Minibinder variants against a Psychrobacter sensor histidine kinase

The target is a sensor histidine kinase from Psychrobacter, modelled with this sequence: MRNVQHTVRQLIDGNYQTNPNLSKLGDDELGLLAKDVSTLSTRLADSELARKQMLSDISHELRSPLARLDVATELTRDFAPHASRYLDRIDKESARMNELIEHIIHIQSLQMQQYTIDNLESEAVDLSEIISKIGKDVCFEFQHKNVRWQWQTPDASLSSPGGSSTTALDTFWTVQGNQEQLHSALENVIRNAFMHTAADSKVAVEMTKVQMDNDRPAIQVSVTDEGGGIMDKDLERIFQPFVRLDSARHRETGGYGLGLAIVHAVVMAHKGQISVDNRRDGIKGLVVKMVLPVH

The starting binder is: SLQRILSDILRELLGFRERIAQDPEAQRAGAEAKAKIDERLAEAERGGELDDGDDEAVDLLFSFLEAILKFIARELLRSLAS

Here is the predicted structure of the unmutated complex.
């Protein structure tokens, strides 16, 4: 039992390595289960990428049994009130699994749009418009925290006083890419800043023109907060899926640590760069920078 | 019953492994494991009651489910990034 729990815990932490201690269990039912867990761990580590649709189908198929579990737990509660603590535990685990399934479905939606839209063509995406829409939603969602939202739509006069008409304005802060993917990435970064900033503090977004390697034109979006920052050892890990940053592994924040992993995947899909650093201007907080090539 | 529903969840997870594995040996081992797990869960169901001993079984099943779902999420994120 302990070796099976260890292997499952390693899978949860993203370690898909074979555990040789499981092969030393006997041939009883637990030993056979441990061998199956070890075999599955190995197969998962070696899985090919070409099975995206099958993985999607499995996630959808798990919705029905979890819904039946929720109903059965509720009915059992009426007839077995003495088991209430046990049933509460099952409800909690089921809710966690349903949340994870919803995240997987969201990632699938982003993937499917890339698959159907990325048939050799991208679209012009107005980052300024997206940031403005996100700001309205997130300010409303986090109004209890009294966060100051600092964002100003870049002035058209900065682009070119002698430039062309509305077409120049429409393209000034645009990149070629996928609208829904970039919206999801920007939303995750901004929402993350609102979640981690201190009460009565500021979240600021700045958008500037920059150049990438080989003088490629790009747009940088910087999001700053006034939270506590993070340890230097965590700066590289923050973009890995399922990473929690505090020393206590509590579920109070409600997230599985997928938001920044989605941001990283979207930025890479757009051939951009993303980084996170602690603020160096004397205020404790994070700076997240996304650099997206225009073309 | 709750044990039957948990058995159904485990059966779906084992079906997931069988559907992504193209190795006949892995498929055969998965079918044997499924049969053994189904037998074990049926014995628990005939024993009849939810108690503290079932906490370990519940924890194991949900931990296995979580590991599978996290694997799926990682694979989809890798594909999105490419």
């Amino acid at each position: 039992m302990r070796n099976v729990q260890h292997t499952v815990r390693q899978l949860i932490d993203g370690n898909y390595q074979t555990n040789p201690n499981l092969s030393k269990l006997g041939d009883d039912e637990l030993g056979l289960l441990a061998k199956d867990v070890s075999t599955l761990s190995t197969r998962l580590a070696d899985s090919e990428l070409a099975r995206k649709q099958m993985l999607s189908d499995i996630s959808h198929e798990l919705r029905s049994p979890l819904a039946r579990l929720d109903v059965a737990t509720e009915l059992t509660r009426d007839f077995a009130p003495h088991a209430s603590r046990y049933l509460d535990r099952i409800d909690k685990e089921s809710a966690r699994m349903n949340e994870l399934i919803e995240h997987i479905i969201h990632i699938q939606s982003l993937q499917m749009q890339q698959y159907t839209i990325d048939n050799l063509e991208s679209e012009a995406v107005d980052l300024s418009e997206i940031i403005s829409k996100i700001g309205k939603d997130v300010c409303f969602e986090f109004q209890h925290k009294n966060v100051r939202w600092q964002w100003q739509t870049p002035d058209a006069s900065l682009s070119s006083p002698g430039g062309s008409s509305t077409t120049a304005l429409d393209t000034f802060w645009t990149v070629q890419g996928n609208q829904e993917q970039l919206h999801s990435a920007l939303e995750n970064v901004i929402r993350n800043a609102f979640m981690h900033t201190a009460a009565d503090s500021k979240v600021a977004v700045e958008m500037t023109k920059v150049q990438m390697d080989n003088d490629r034109p790009a747009i940088q979006v910087s999001v700053t907060d006034e939270g506590g920052g993070i340890m230097d050892k965590d700066l590289e890990r923050i973009f890995q899926p399922f990473v929690r940053l505090d020393s206590a592994r509590h579920r109070e924040t409600g997230g599985y640590g997928l938001g920044l992993a989605i941001v990283h995947a979207v930025v890479m899909a757009h051939k951009g760069q993303i980084s996170v650093d602690n603020r160096r201007d004397g205020i404790k907080g994070l700076v997240v920078k996304m650099v997206l090539p225009v073309h | 019953s709750l044990q039957r529903i948990l058995s159904d969840i485990l059966r779906e997870l084992l079906g997931f492994r069988e559907r992504i594995a193209q190795d006949p040996e892995a498929q055969r081992a998965g079918a044997e494991a499924k049969a053994k797990i189904d037998e074990r869960l049926a014995e628990a169901e005939r024993g009849g009651e939810l108690d503290d001993g079932d906490d370990e079984a519940v924890d194991l099943l949900f931990s296995f489910l979580e590991a599978i779902l996290k694997f799926i999420a990682r694979e989809l994120l890798r594909s999105l990034a490419s």

None of these binders has been made or tested, and all structures and binding effects are computed predictions.

The first step pairs I5Q with E56Y. Binder I5, in helix 1, rests against target L69 and A72, while E56, in helix 3, grazes target M1 and Q5. Carrying both changes, the binder is predicted to attach about as firmly as the starting design, which remains the parent. The glutamine keeps only the A72 contact, and the tyrosine finds no stable partner, so the lost contacts appear dispensable.

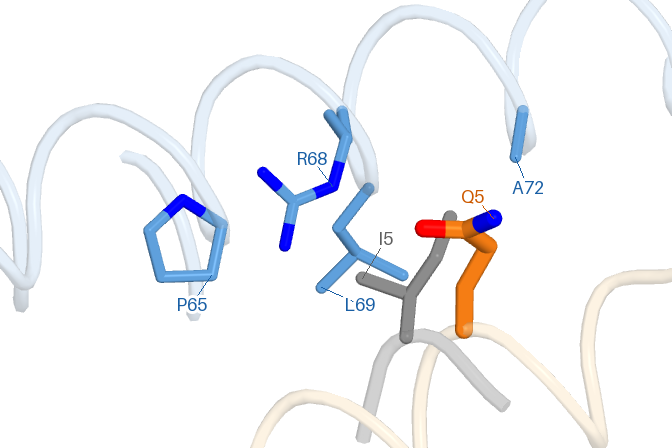
I5Q, with the old side chain gray, the new one orange and target P65, R68, L69 and A72 blue. Throughout, dashed lines are the polar contacts of just the one model drawn; some don't hold up in repeat predictions, and the text doesn't count them.

F71L changes a helix 3 residue with no lasting target contact. Its predicted effect on binding is essentially nothing, and the parent stays. The binder shifts and the leucine brushes target L44, probably too lightly to matter.

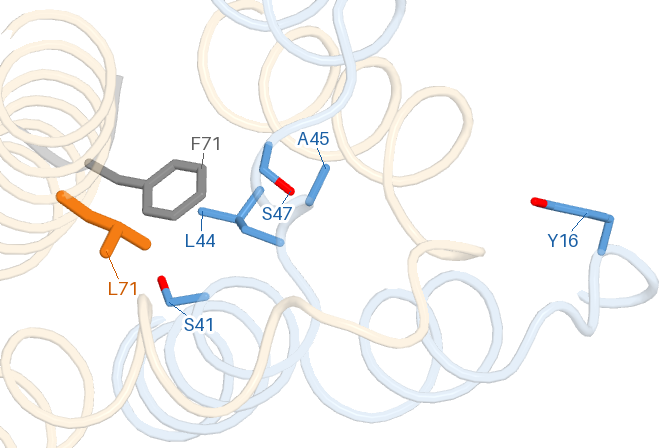
F71L beside target Y16, S41, L44, A45 and S47.

K70I replaces a helix 3 lysine lying against target F242 and Y256. As modelled, the variant underperforms the parent and is dropped. The isoleucine touches target I12 and F242, while binder R19 and D55 lose packing against target M54 and R89, respectively. A long, flexible, charged side chain may suit this site better than a branched hydrophobic one.

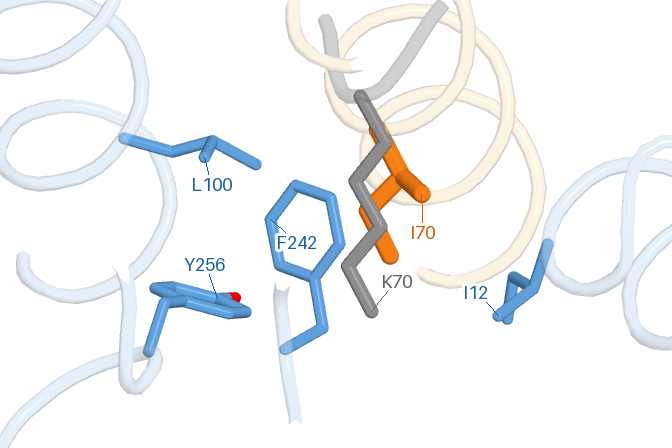
K70I beside target I12, L100, F242 and Y256.

The next step combines I5L and L69R. Binder I5 contacts target L69 and A72, and the binder's own L69, in helix 3, sits among target M97, L100, I101 and I104. This variant is predicted to bind far worse than the parent and is discarded. No reliable bound arrangement emerges. Burying a charge in that hydrophobic patch is the likely cause, though neither change is tried alone.

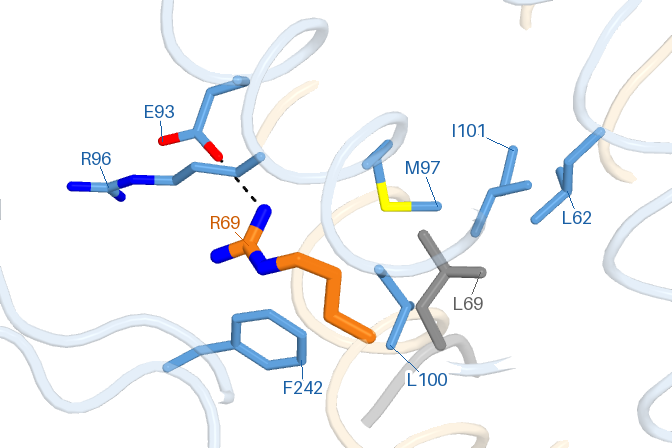
L69R beside target L62, E93, R96, M97, L100, I101 and F242.

L76S alters a helix 3 leucine in faint contact with target K52, I104, I107, Q108 and Q111. With this change, the binder is expected to attach more firmly, and it becomes the parent. The binder repositions, and the serine forms a hydrogen bond with target Q108. A small polar residue seems to fit these partly polar surroundings better, despite some packing lost elsewhere.

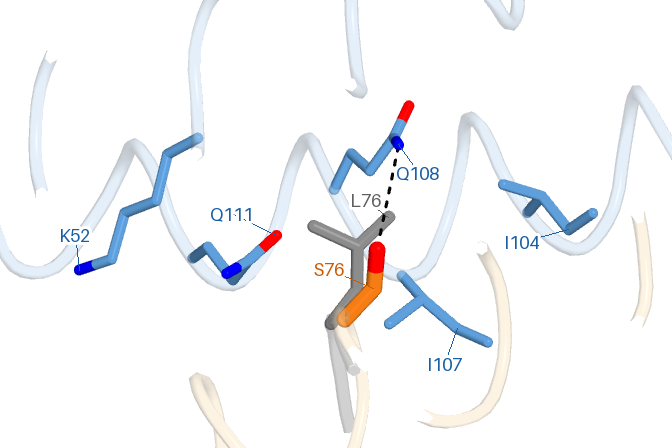
L76S beside target K52, I104, I107, Q108 and Q111.

L2V shortens a helix 1 residue that skims target L69, A72, T73, T76, Y86, L87 and I90. It does essentially nothing to predicted binding and is not kept. The valine settles against target T76, which may simply offset the loss of several glancing contacts.

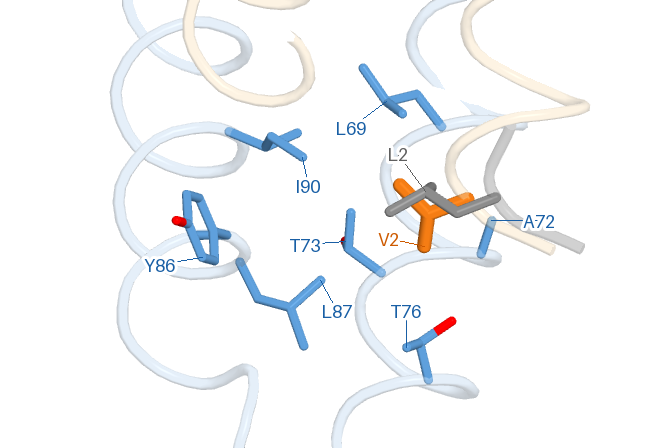
L2V beside target L69, A72, T73, T76, Y86, L87 and I90.

L2N and K70L come together. Binder L2 has those same light contacts, and K70 now rests on target F242. The computed assessment puts the pair below the parent, which stays. In a shifted pose, the asparagine grazes target T76 and L87, and the leucine retains F242. The echo of K70I suggests that hydrophobic contact cannot replace the lysine, although L2N may contribute.

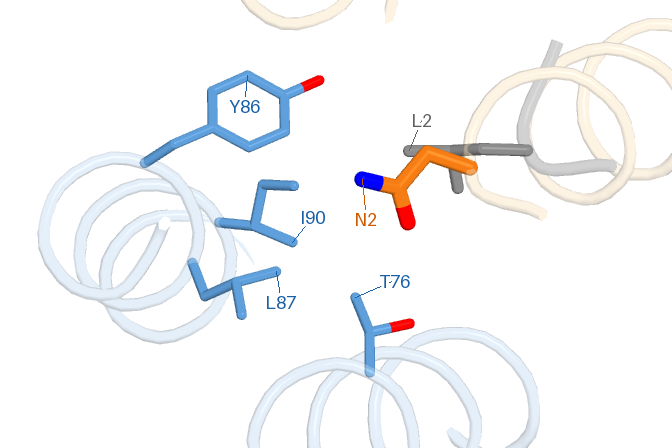
L2N beside target T76, Y86, L87 and I90, with the old binder overlaid on the new pose.

S79R replaces a helix 3 serine that is hydrogen-bonded to target K52 and Q111. The resulting binder matches the parent in predicted binding and is not carried forward. The arginine lies along target E48, R51 and K52 and forms a salt bridge with E48. It also brings positive charge near R51, which loses its salt bridge to binder E75, so the effects plausibly cancel.

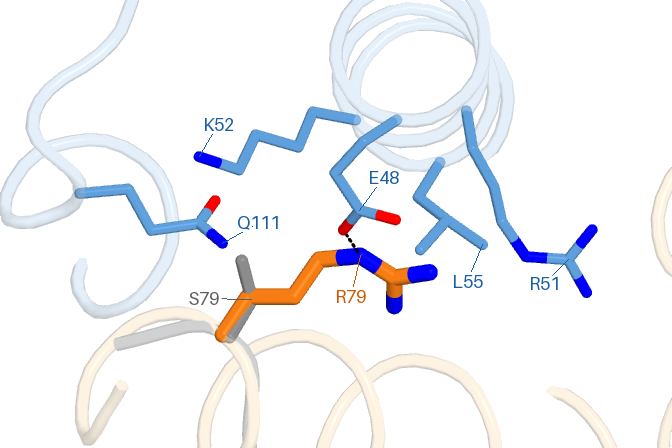
S79R beside target E48, R51, K52, L55 and Q111.

Another step joins I9N and S76R. Binder I9, in helix 1, lies against target P65 and L69, and S76 bonds to target Q108. Carrying both, the binder is predicted to attach less firmly, so the parent stands. The pose moves, the asparagine only brushes P65 and L69, and the arginine trades the hydrogen bond for packing against target I107, Q108 and Q111. Either change could be responsible.

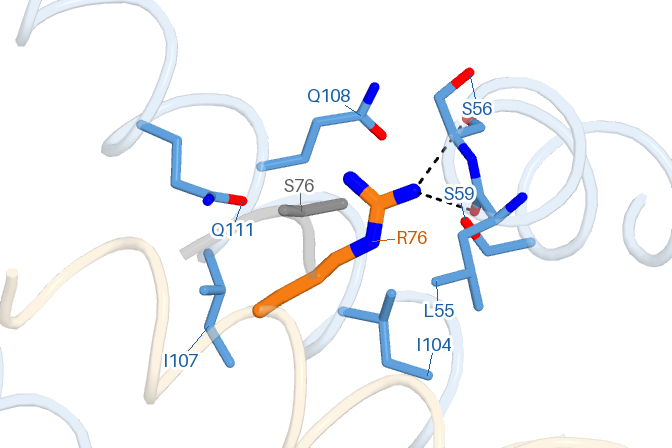
S76R beside target L55, S56, S59, I104, I107, Q108 and Q111, with the old binder overlaid on the new pose.

I9T is paired with A81S. Binder I9 again contacts target P65 and L69, while A81, at the end of helix 3, meets target A265. The pair's effect is to improve predicted binding, and both changes enter the parent. The threonine only grazes target L69, and the serine keeps A265. Elsewhere, binder I5 and E12 gain contacts with target T76 and P65, respectively, and binder D55 forms a salt bridge with target R85. These gains may outweigh the contacts lost, but neither change can be credited alone.

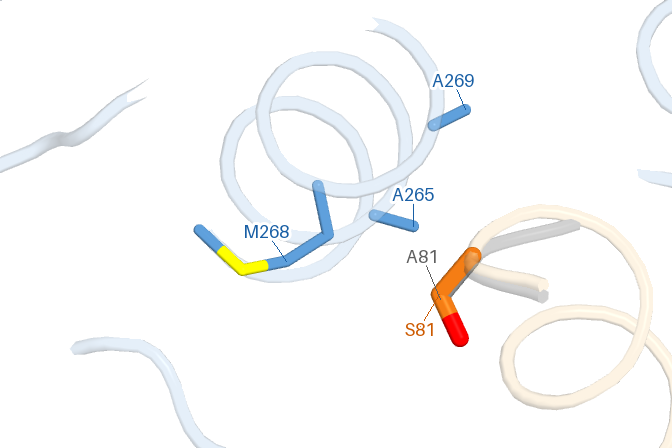
A81S beside target A265, M268 and A269.

E12F replaces a helix 1 glutamate that touches target P65 and forms a salt bridge with target R68. In the prediction, the variant underperforms the parent and is set aside. The ring meets target E61 and P65, but the R68 bridge disappears, as does the one from binder D55 to target R85. Aromatic packing apparently cannot make up for the charge pairing.

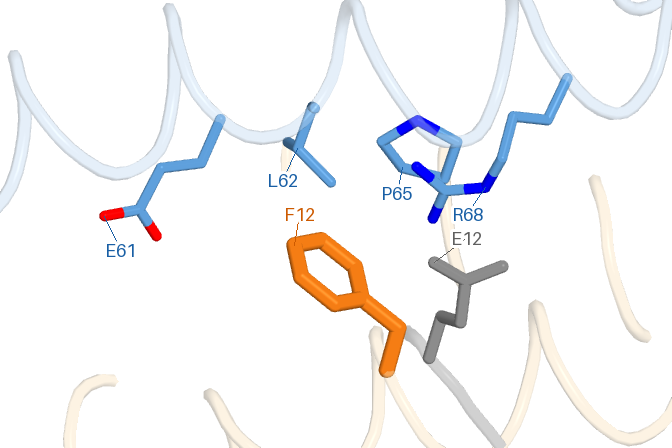
E12F beside target E61, L62, P65 and R68.

V58I enlarges a helix 3 residue seated against target Y86 and I90. This binder outperforms the parent in predicted binding and takes its place. The isoleucine keeps both partners. In the nearby binder loop, L50 now reaches target A83 and Y86, and D51 makes a backbone hydrogen bond to Y86. The extra carbon may help this region settle around the tyrosine.

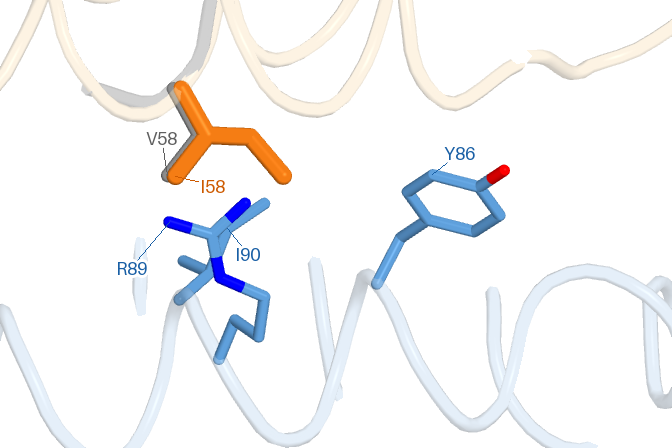
V58I beside target Y86, R89 and I90.

L77V shortens a helix 3 leucine nestled among target I107, P241, A261 and I262. With valine here, the binder is expected to hold less firmly, so leucine stays. Only I107 and A261 remain in contact, suggesting that valine is too short to fill this hydrophobic pocket.

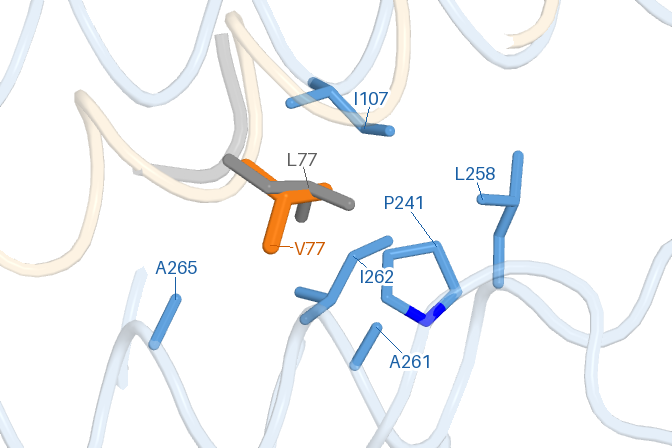
L77V beside target I107, P241, L258, A261, I262 and A265.

S82Y changes the binder's C-terminal residue, which lightly touches target Q114. The change reduces predicted binding and is dropped. The tyrosine forms a hydrogen bond with the backbone of target G14, while binder L69 loses contact with target M97. These contacts do not clearly explain the result.

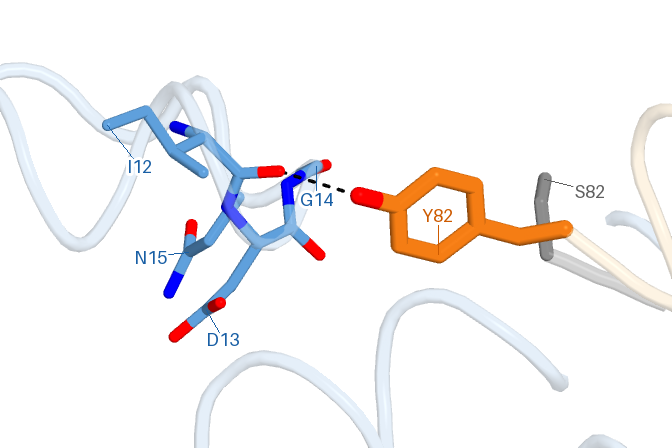
S82Y beside target I12, D13, G14 and N15.

I68M and F71T alter helix 3 residues that just reach target L62 and L55, respectively. As computed, the variant performs like the parent, which is retained. Neither new side chain holds a target contact, suggesting that both positions are peripheral. Binder L69 loses target M97 here too, so that loss need not weaken predicted binding.

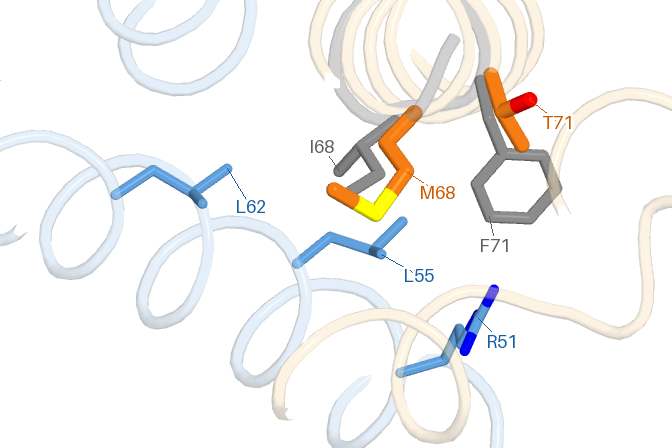
F71T and I68M beside target R51, L55 and L62.

The best design overall carries I9T, V58I, L76S and A81S and is predicted to bind far better than the start. Its sequence is: SLQRILSDTLRELLGFRERIAQDPEAQRAGAEAKAKIDERLAEAERGGELDDGDDEAIDLLFSFLEAILKFIARESLRSLSS

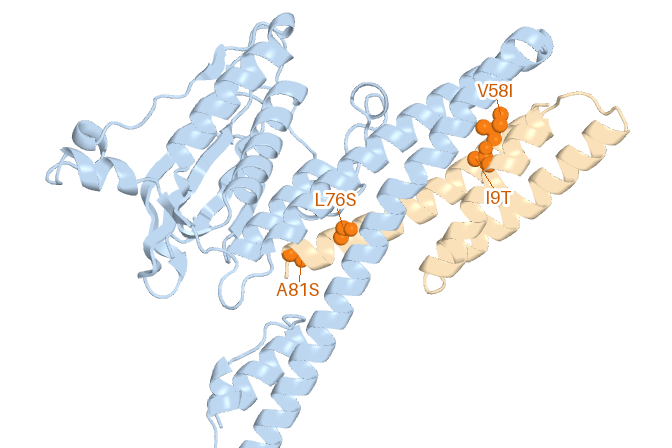
The final complex, with the target pale blue, the binder pale orange and side chains that differ from the start as orange spheres.

The predictions favor a binder whose helix 3 lays hydrophobic side chains along the target's helices. Binder F62, L65 and L69 gather around target M97, and binder L77 fills the pocket by target I107 and I262. Isoleucine is preferred to valine at binder position 58, against target Y86 and I90, and leucine to valine at 77. In helix 1, binder F16 covers target I58, E61 and L62. The roles of F16, F62 and L65 rest on modelled contacts alone, since none is varied.

Around this core, the predictions favor polar partners: serine at binder position 76 for target Q108, glutamate at 12 for target R68, and lysine at 70 beside target F242. Binder D55, D59 and E66, also unvaried, meet the target's R85, R89 and R96. Threonine at binder position 9 and serine at 81 are favored as a pair, while the changes tried at 2, 5, 56, 68, 71 and 79 bring no predicted gain. The predictions argue against shortening binder L77, making E12 or K70 hydrophobic, placing tyrosine at 82 and, most probably, burying a charge at 69.